# Antibody replacements against a barstar domain protein

The target is a barstar (barnase inhibitor) domain-containing protein from Betaproteobacteria.

Target sequence: MRTESPMKNAIHSFKTESTLTLDLKGVRSKKALMEALGTSLKLPKHYGQNWDAFADCVMDADWAKAAGYTVLVLDSAAAQKRFGEDWDTLTDILEEACDWWGERDKAFHVVMA

Starting antibody Fv, with heavy (H:) and light (L:) chains each numbered sequentially: VH: QVQLQESGPGLVKPSETLSLTCTVSGFIVRLDKWHWVRQAPGKGLEWLGVISGRGVTTYNTPFTSRLTISVDTSKNQFSLKLSSVTAADTAVYYCARYDFMAFDHWGQGTLVTVSS VL: EIVLTQSPDFQSVTPKEKVTITCRASQSVRIGLHWYQQKPDQSPKLLIKHISTLVSGIPSRFSGSGSGTDFTLTINSLEAEDAATYYCQQTKSLPFTFGQGTKLEIK

Backbone model:
């Protein structure tokens, strides 16, 4: 027998030094997505605007100077539908970064909204 | 100078436990994920399992009852034990480093023969 | 489990020719597709990661392409030292799996 519980709402607190916002509303091409990643996550000027360059940057101690990070991804459900495999690649890299920083005892949280 | 080196007995009797150690230099074992792969003579590569530097493991399904992977961060090593071995476990065993989805460094490999 | 099927199993090739090896995945592996070279009595060596990224130190005659489930390793102008067995690997989902291998020999 399945029962439904009411949603338990809560205050969530991530005590991180840096919050970065990736707003994907209006981002409709792979080129625009790569530019939004660079701008929103404050990637260095040498960021080559491809998936390998993105992964290298977000898993680099020279980029991650703050004690911890929270990355807020806005319009994520619509972006998932728009980008398909590119969305899957983005989330794969973000999950790798979460694990990578977690092994190094640096907070790295990604919130999909 | 990055190096992964497998070590352990090259001959193991059937029903006994195969035990290998991978010694790592140039990387900090605590900070990365570490894999074991084997290759039976004349055959392809078979993934066995992974351990994180914190000791979290995942094993390939056929080995879940026999395989133990462990880590010793103070010695910068990780290890493999495979119990109840048979001739089918005769293979070259490799340790490997996981870096962003790929295995970028491998040990030289060590042949383990299971024979009575 | 994601099955990787390579083609061909074996190829005998004349030096300086173009060689193409394919790898087909039973489901999408996204960027988690990599190519390794294994010479006799040696460990595998990473050639190409994430479908098409050439690893530092690997000759530029090697390239990778593909997407989703269909992938290709290309050697432009084969050299004698390229005689080896080549494996594709997926690391999108555990358990990680390898293709069965493609052995290249020089005519």
């Amino acid at each position: 027998m399945r029962t439904e519980s009411p949603m338990k709402n809560a205050i969530h607190s991530f005590k991180t030094e840096s919050t970065l916002t990736l707003d994907l509303k209006g981002v409709r091409s792979k080129k625009a997505l790569m530019e939004a990643l660079g701008t929103s996550l404050k990637l260095p000027k040498h960021y080559g605007q491809n998936w390998d360059a993105f992964a290298d940057c977000v898993m680099d101690a020279d980029w991650a100077k703050a004690a911890g990070y929270t990355v807020l991804v806005l319009d994520s459900a619509a972006a998932q539908k728009r980008f398909g495999e590119d969305w899957d690649t983005l989330t794969d890299i973000l999950e790798e970064a979460c694990d990578w920083w977690g092994e190094r005892d640096k907070a790295f949280h990604v919130v999909m909204a | 100078q990055v190096q992964l080196q497998e070590s352990g007995p090259g001959l193991v009797k059937p029903s006994e436990t195969l035990s290998l150690t991978c010694t790592v230099s140039g990387f900090i074992v605590r900070l990365d994920k570490w894999h074991w792969v084997r290759q039976a003579p004349g055959k392809g590569l078979e993934w066995l399992g992974v351990i994180s530097g914190r000791g979290v493991t995942t094993y390939n399904t056929p080995f879940t009852s026999r395989l133990t992977i462990s880590v010793d961060t103070s010695k910068n090593q990780f290890s493999l034990k495979l119990s109840s071995v048979t001739a089918a476990d005769t293979a070259v065993y490799y340790c490997a480093r996981y870096d962003f989805m790929a295995f970028d460094h491998w040990g030289q490999g060590t042949l383990v023969t299971v024979s009575s | 489990e994601i099955v990787l099927t390579q083609s061909p199993d074996f190829q005998s090739v004349t030096p300086k020719e173009k060689v193409t090896i394919t790898c087909r995945a039973s489901q999408s592996v996204r960027i988690g597709l990599h190519w390794y070279q294994q010479k006799p009595d040696q460990s595998p060596k990473l050639l190409i990661k994430h479908i098409s990224t050439l690893v530092s130190g690997i000759p530029s005659r090697f390239s990778g392409s593909g997407s989703g489930t269909d992938f290709t390793l290309t050697i432009n102008s084969l050299e004698a030292e390229d005689a080896a067995t080549y494996y594709c690997q997926q690391t999108k989902s555990l358990p990680f799996t390898f293709g069965q291998g493609t052995k290249l020999e020089i005519k």

Every structure and every verdict on binding here comes from computation, not from experiment.

## Trial 1: H:R30S/H:M101Y

H:R30 forms a salt bridge with target E103 and hydrogen-bonds to its backbone, while H:M101 rests against target E96. What happens if they become serine and tyrosine?

Prediction: The pair scores far below the starting design, which remains the incumbent, our best design so far. The antibody can no longer be placed reliably. A lost charge pair or crowding by tyrosine could be responsible, but this trial cannot separate them.

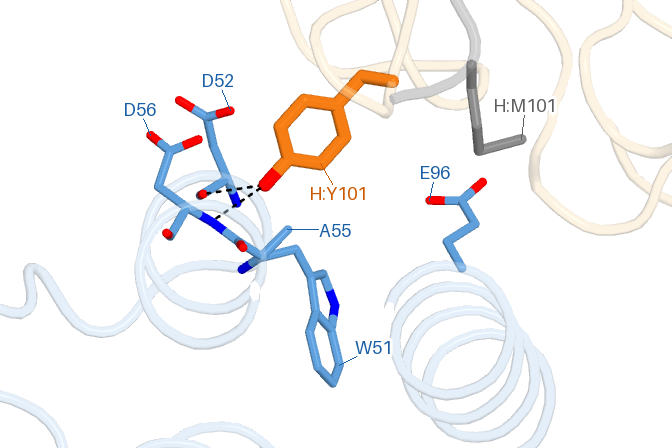
H:M101Y with target W51, D52, A55, D56 and E96, showing the old side chain in gray, the new in orange and the target in blue. Throughout, dashed lines are the polar contacts of just the one model drawn; some don't hold up in repeat predictions, and the text doesn't count them.

## Trial 2: H:F100S

In CDR-H3, H:F100 lies against target A55, M59, I93 and E96. How does a small, polar serine fare there?

Prediction: It is predicted to impair binding severely and is dropped. No dependable pose emerges. Since the patch is largely hydrophobic, it probably needs a nonpolar partner.

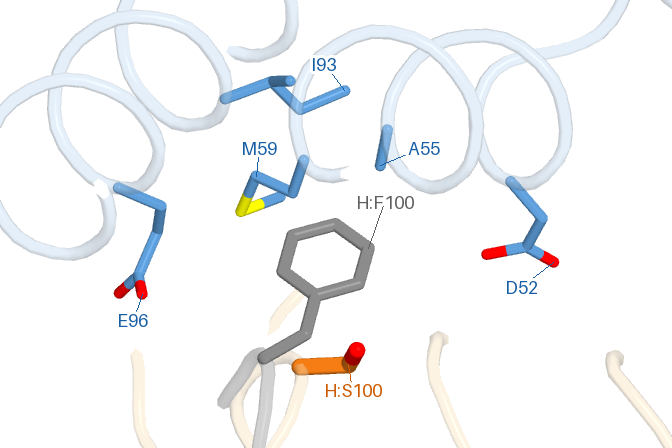
H:F100S overlaid on the incumbent's pose, with target A55, M59, I93 and E96.

## Trial 3: L:R30Y

L:R30, in CDR-L1, leans on target D88 and forms salt bridges with it and D92. What does tyrosine do in its place?

Prediction: The variant scores below the incumbent, so arginine stays. Its pose is uncertain, but a bulky aromatic ring may be a poor match for this acidic surface.

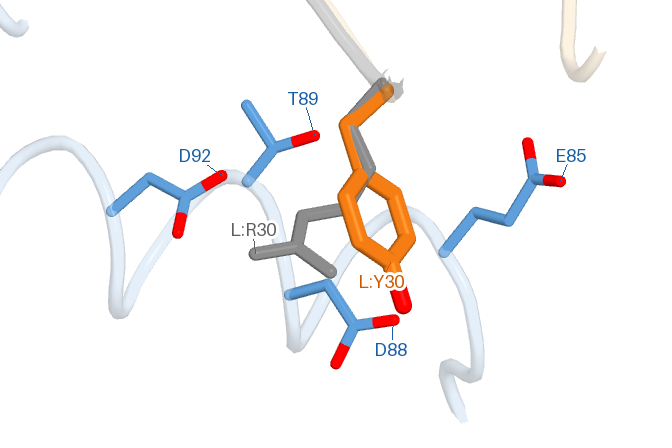
L:R30Y overlaid on the incumbent's pose, with target E85, D88, T89 and D92.

## Trial 4: H:L31V

H:L31, in CDR-H1, touches target R104 and hydrogen-bonds to it through its own backbone. Does shortening leucine to valine matter?

Prediction: Valine is predicted to impair binding, and leucine is retained. There is no reliable pose to inspect. The shorter, beta-branched residue may miss R104 or disturb the backbone that bonds to it.

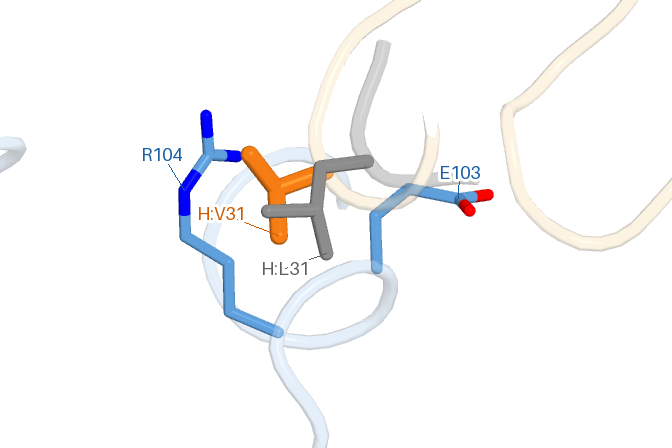
H:L31V beside target E103 and R104.

## Trial 5: H:D32Y

Next along the loop, H:D32 forms a salt bridge with target R104. What follows from trading that charge for tyrosine?

Prediction: H:D32Y scores above the starting design and becomes the incumbent. Yet the tyrosine only grazes R104. Elsewhere, L:R30 gains a hydrogen bond to the backbone of target D88, and H:R54 loses its salt bridge with target E103. These contacts do not clearly explain the gain. Removing a negative charge near a mostly acidic site may help.

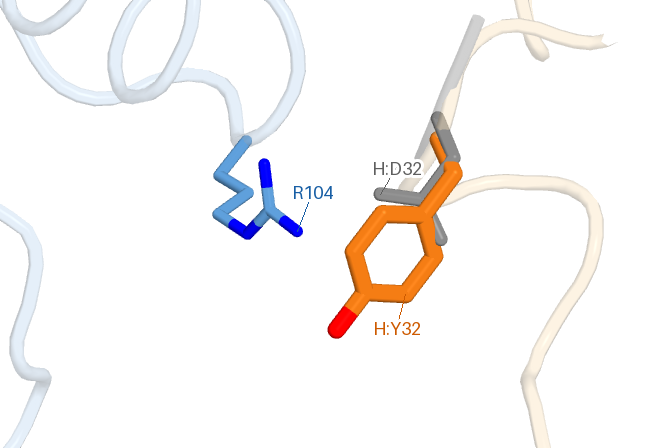
H:D32Y beside target R104.

## Trial 6: L:I31K

L:I31, in CDR-L1, now sits against target T89 and D92. How does a positively charged lysine compare?

Prediction: Lysine scores far below the incumbent and is set aside. The complex has no trustworthy arrangement. Despite the nearby acids, this position probably depends on nonpolar packing, where burying a charge is costly.

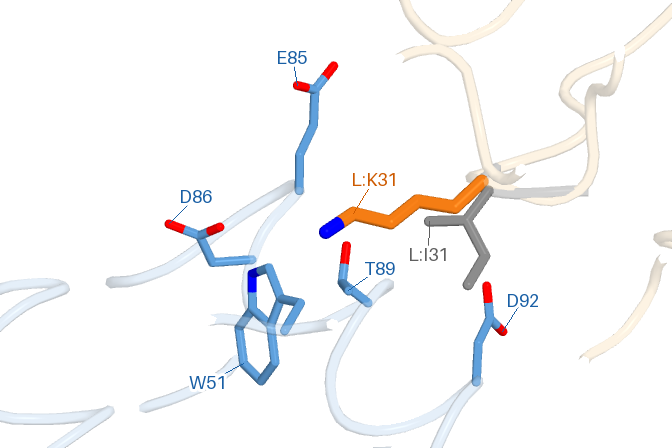
L:I31K overlaid on the incumbent's pose, with target W51, E85, D86, T89 and D92.

## Trial 7: H:R30K

In the incumbent, H:R30 of CDR-H1 hydrogen-bonds to the backbone of target E103 and pairs with D105. Is lysine, with the same charge, equivalent?

Prediction: The replacement is predicted to impair binding and is not kept. H:K30 finds no lasting contact and the pose shifts, breaking the hydrogen bonds from H:R54 to the target G102 backbone and from L:T53 to target D52. Arginine's reach and its several hydrogen-bond donors seem to matter beyond its charge.

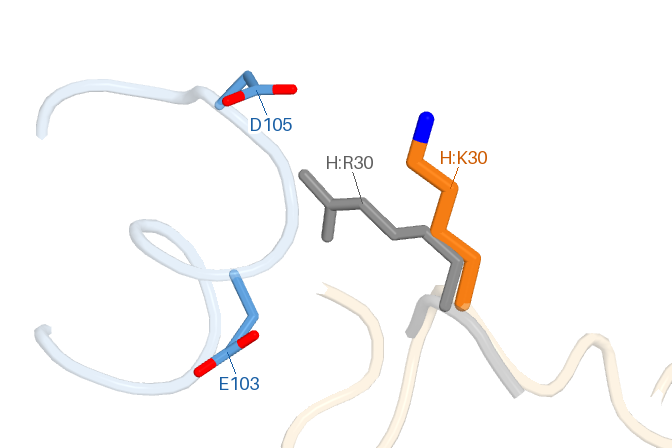
H:R30K with target E103 and D105.

## Trial 8: H:F100V

H:F100 still contacts target A55, M59, I93 and E96. What if its ring gives way to valine?

Prediction: Valine is predicted to improve binding greatly, and it joins H:D32Y in the incumbent. H:V100 touches only A55 and M59, and the wider interface rearranges. H:R54 regains its salt bridge with target E103, H:D99 hydrogen-bonds to target W100, and L:S28 to target E85. L:R30 gives up its salt bridge and backbone hydrogen bond with target D88, along with a hydrogen bond to T91.

Taken with the serine result, this suggests that the patch prefers a compact hydrophobic residue, which may let the surrounding loops settle better.

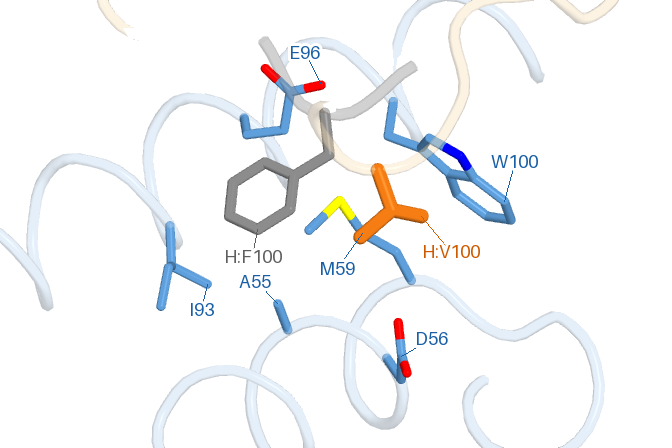
H:F100V with target A55, M59, I93, E96 and W100.

## Trial 9: H:D99E

H:D99, in CDR-H3, now hydrogen-bonds to target W100. What does lengthening the acid by one carbon do?

Prediction: Glutamate scores below the incumbent, leaving aspartate in place. The bond to W100 survives, but L:T53 loses its hydrogen bond to target D52. Accommodating the longer side chain may nudge the antibody enough to disturb the other end of the site.

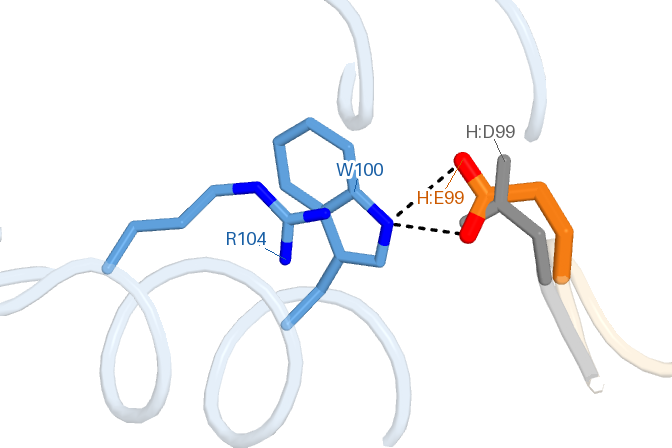
H:D99E with target W100 and R104.

## Trial 10: L:R30N

L:R30 now runs along target E85, D88 and T89 and forms a salt bridge with D92. How does a short, neutral asparagine perform?

Prediction: It scores about level with the incumbent, which keeps its arginine. L:N30 touches T89 and hydrogen-bonds to D92, while L:K92 comes into contact with target D92 and forms a salt bridge. Positive charge at this position appears dispensable, perhaps because the lysine compensates.

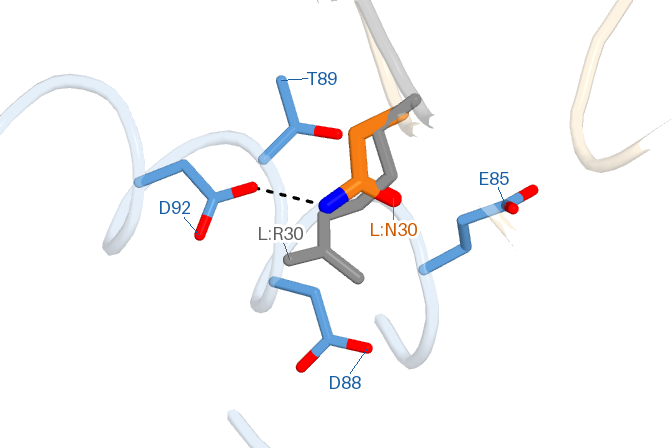
L:R30N with target E85, D88, T89 and D92.

## Trial 11: H:Y98N

H:Y98, in CDR-H3, both presses against target E96 and hydrogen-bonds to it. What is the effect of asparagine here?

Prediction: Far below the incumbent is where this variant scores, and tyrosine stays. No convincing pose is found. Asparagine can donate hydrogen bonds, but it probably lacks the reach and packing surface that tyrosine offers E96.

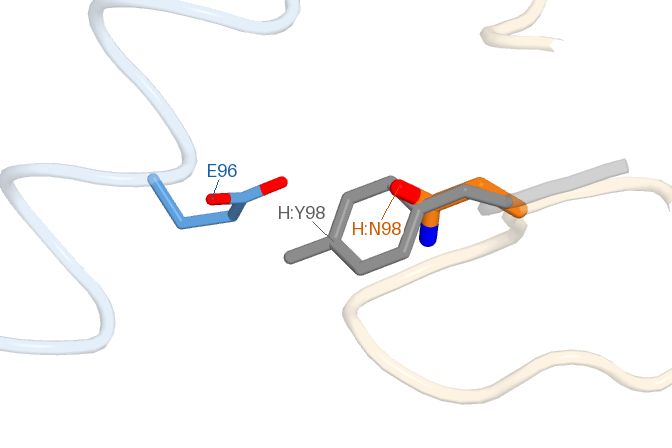
H:Y98N beside target E96.

## Trial 12: L:I31F

L:I31 now nestles among target W51, T89 and I93. What does a larger hydrophobic residue bring?

Prediction: Phenylalanine is predicted to impair binding and is not adopted. It keeps those contacts and also reaches target D52 and A55, while L:R30 pairs with target D88 and L:K92 touches target D92. However, H:V100 loses contact with target A55, L:H50 no longer packs against target D52, and L:K49 loses a salt bridge with target D56. The ring seems to gain its contacts at its neighbors' expense.

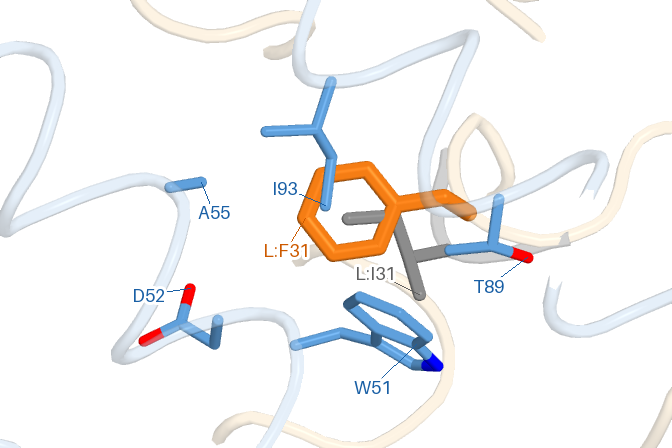
L:I31F with target W51, D52, A55, T89 and I93.

## Trial 13: H:K33A/L:R30Y

H:K33, in CDR-H1, forms a salt bridge with target D99. L:R30 forms another with target D92 and touches E85, D88 and T89. What happens with alanine and tyrosine in their places?

Prediction: Together they score far below the incumbent, and neither is carried forward. The pose is unresolved. Removing both positive charges plausibly weakens the modelled attraction to the acidic surface. Because L:R30Y was tried alone only in an earlier design, the share due to H:K33A is uncertain.

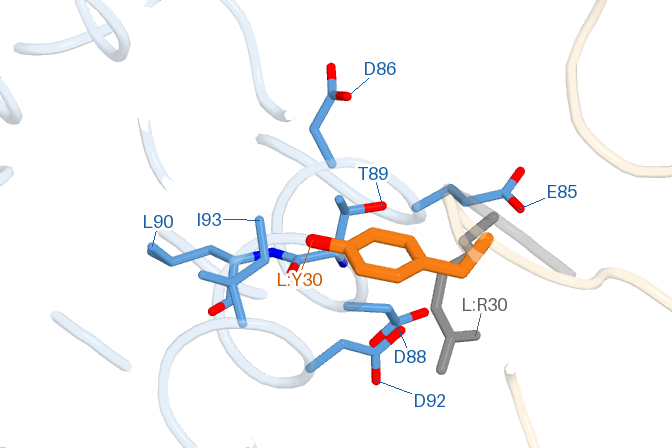
L:R30Y overlaid on the incumbent's pose, with target E85, D88, T89 and D92.

## Trial 14: H:D99L

The carboxylate of H:D99 accepts a hydrogen bond from target W100. How does leucine, similar in shape but nonpolar, suit that tryptophan?

Prediction: It is predicted to impair binding sharply, so the incumbent stands. The antibody's placement is too uncertain to read, but leucine's inability to accept that hydrogen bond is a likely cause.

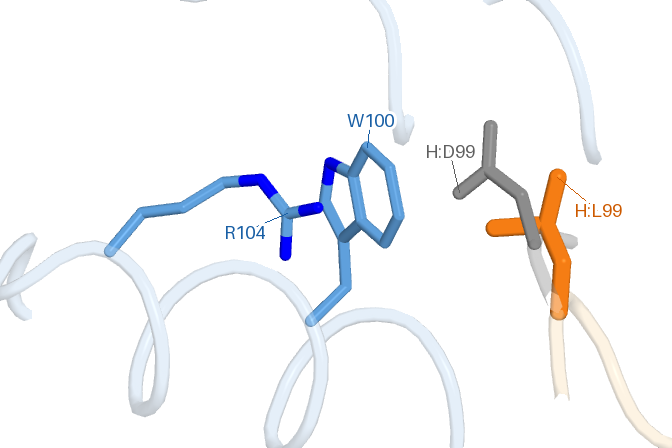
H:D99L with target W100 and R104.

## Trial 15: L:H50R/L:T53H

In CDR-L2, L:H50 and L:T53 each touch target D52 and hydrogen-bond to it. What changes with arginine and histidine?

Prediction: The pair scores above the incumbent, and both replacements are carried forward. L:R50 forms salt bridges with target D52 and D56 and rests on A55. L:H53 hydrogen-bonds to both aspartates while lying against D52. Engaging acids on successive turns of the helix probably explains the gain, though neither replacement can be credited alone.

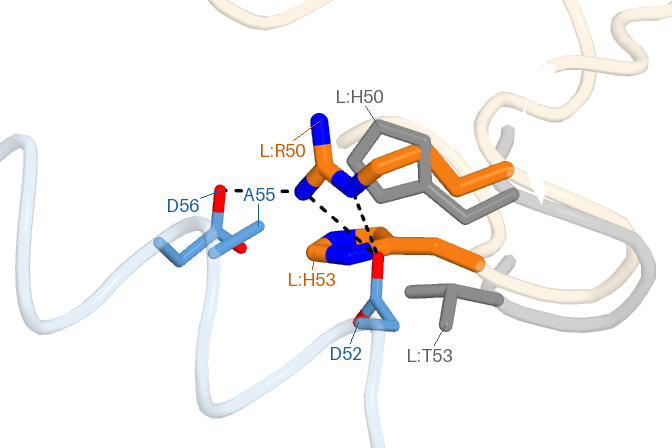
L:H50R/L:T53H with target D52, A55 and D56.

## Trial 16: H:D99L

With the new CDR-L2 in place, H:D99 still hydrogen-bonds to target W100. How does leucine fare in this setting?

Prediction: Once more it scores far below the incumbent and is discarded. This time there is a pose to examine: H:L99 touches W100 without a hydrogen bond. H:Y32 also meets target W100 and H:R54 leans on target E103, while H:V100 loses target A55. The extra packing apparently cannot make up for the polar interaction.

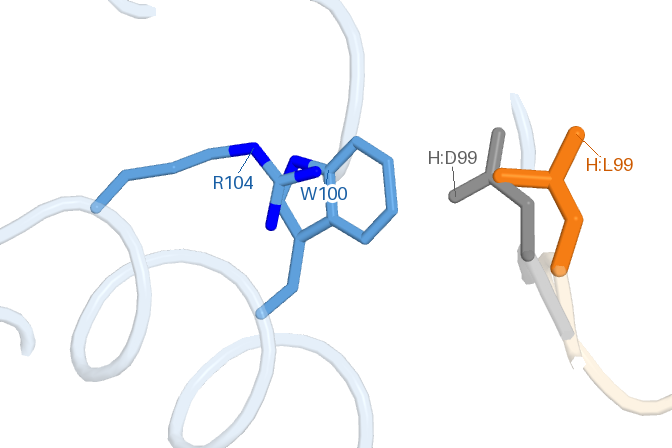
H:D99L beside target W100 and R104.

## Trial 17: H:R54K

H:R54, in CDR-H2, hydrogen-bonds to the backbone of target G102 and forms a salt bridge with D105. What difference does lysine make?

Prediction: Predicted binding is essentially unchanged, and the incumbent stays. H:K54 makes both interactions, suggesting that either long, positive side chain serves here, unlike at H:R30.

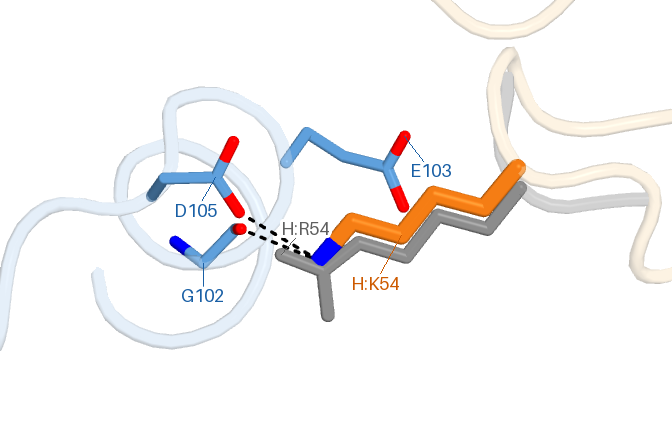
H:R54K with target G102, E103 and D105.

## The design with H:D32Y/H:F100V/L:H50R/L:T53H

The best design overall carries these four replacements. It scores far above the start, and its interface is modelled with confidence.

Final sequence: VH: QVQLQESGPGLVKPSETLSLTCTVSGFIVRLYKWHWVRQAPGKGLEWLGVISGRGVTTYNTPFTSRLTISVDTSKNQFSLKLSSVTAADTAVYYCARYDVMAFDHWGQGTLVTVSS VL: EIVLTQSPDFQSVTPKEKVTITCRASQSVRIGLHWYQQKPDQSPKLLIKRISHLVSGIPSRFSGSGSGTDFTLTINSLEAEDAATYYCQQTKSLPFTFGQGTKLEIK

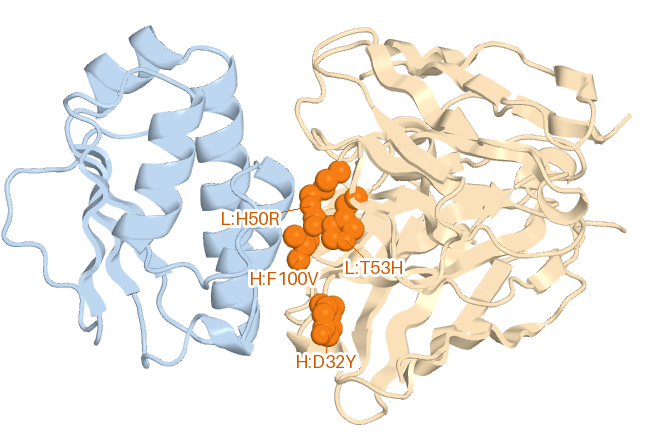
The whole complex, with the target in pale blue, the antibody in pale orange and the side chains that differ from the start as orange spheres.

## What does this target want from a binder?

The predictions favor positive and hydrogen-bonding side chains around a largely helical, acidic site. At one end, L:R50 and L:H53 together engage target D52 and D56. At the other, target G102, E103 and D105 are met by H:R30, where arginine is preferred, and H:R54, where lysine does as well. H:K33 pairs with target D99, though it is never tested alone. L:R30 tolerates asparagine opposite target D92, and H:Y32 is favored over aspartate despite making little contact.

Between the ends, they favor moderately sized aliphatic residues: H:V100 on target A55 and M59, and L:I31 on target W51, T89 and I93. They also favor keeping H:L31 against target R104, H:Y98 bonded to target E96, and the short acid H:D99 bonded to target W100.

The predictions argue against serine or phenylalanine at H:V100, lysine or phenylalanine at L:I31, tyrosine at L:R30, shorter side chains at H:L31 and H:Y98, and a longer or nonpolar residue at H:D99. Side chains that fit alongside their neighbors are favored over those that simply touch more of the target.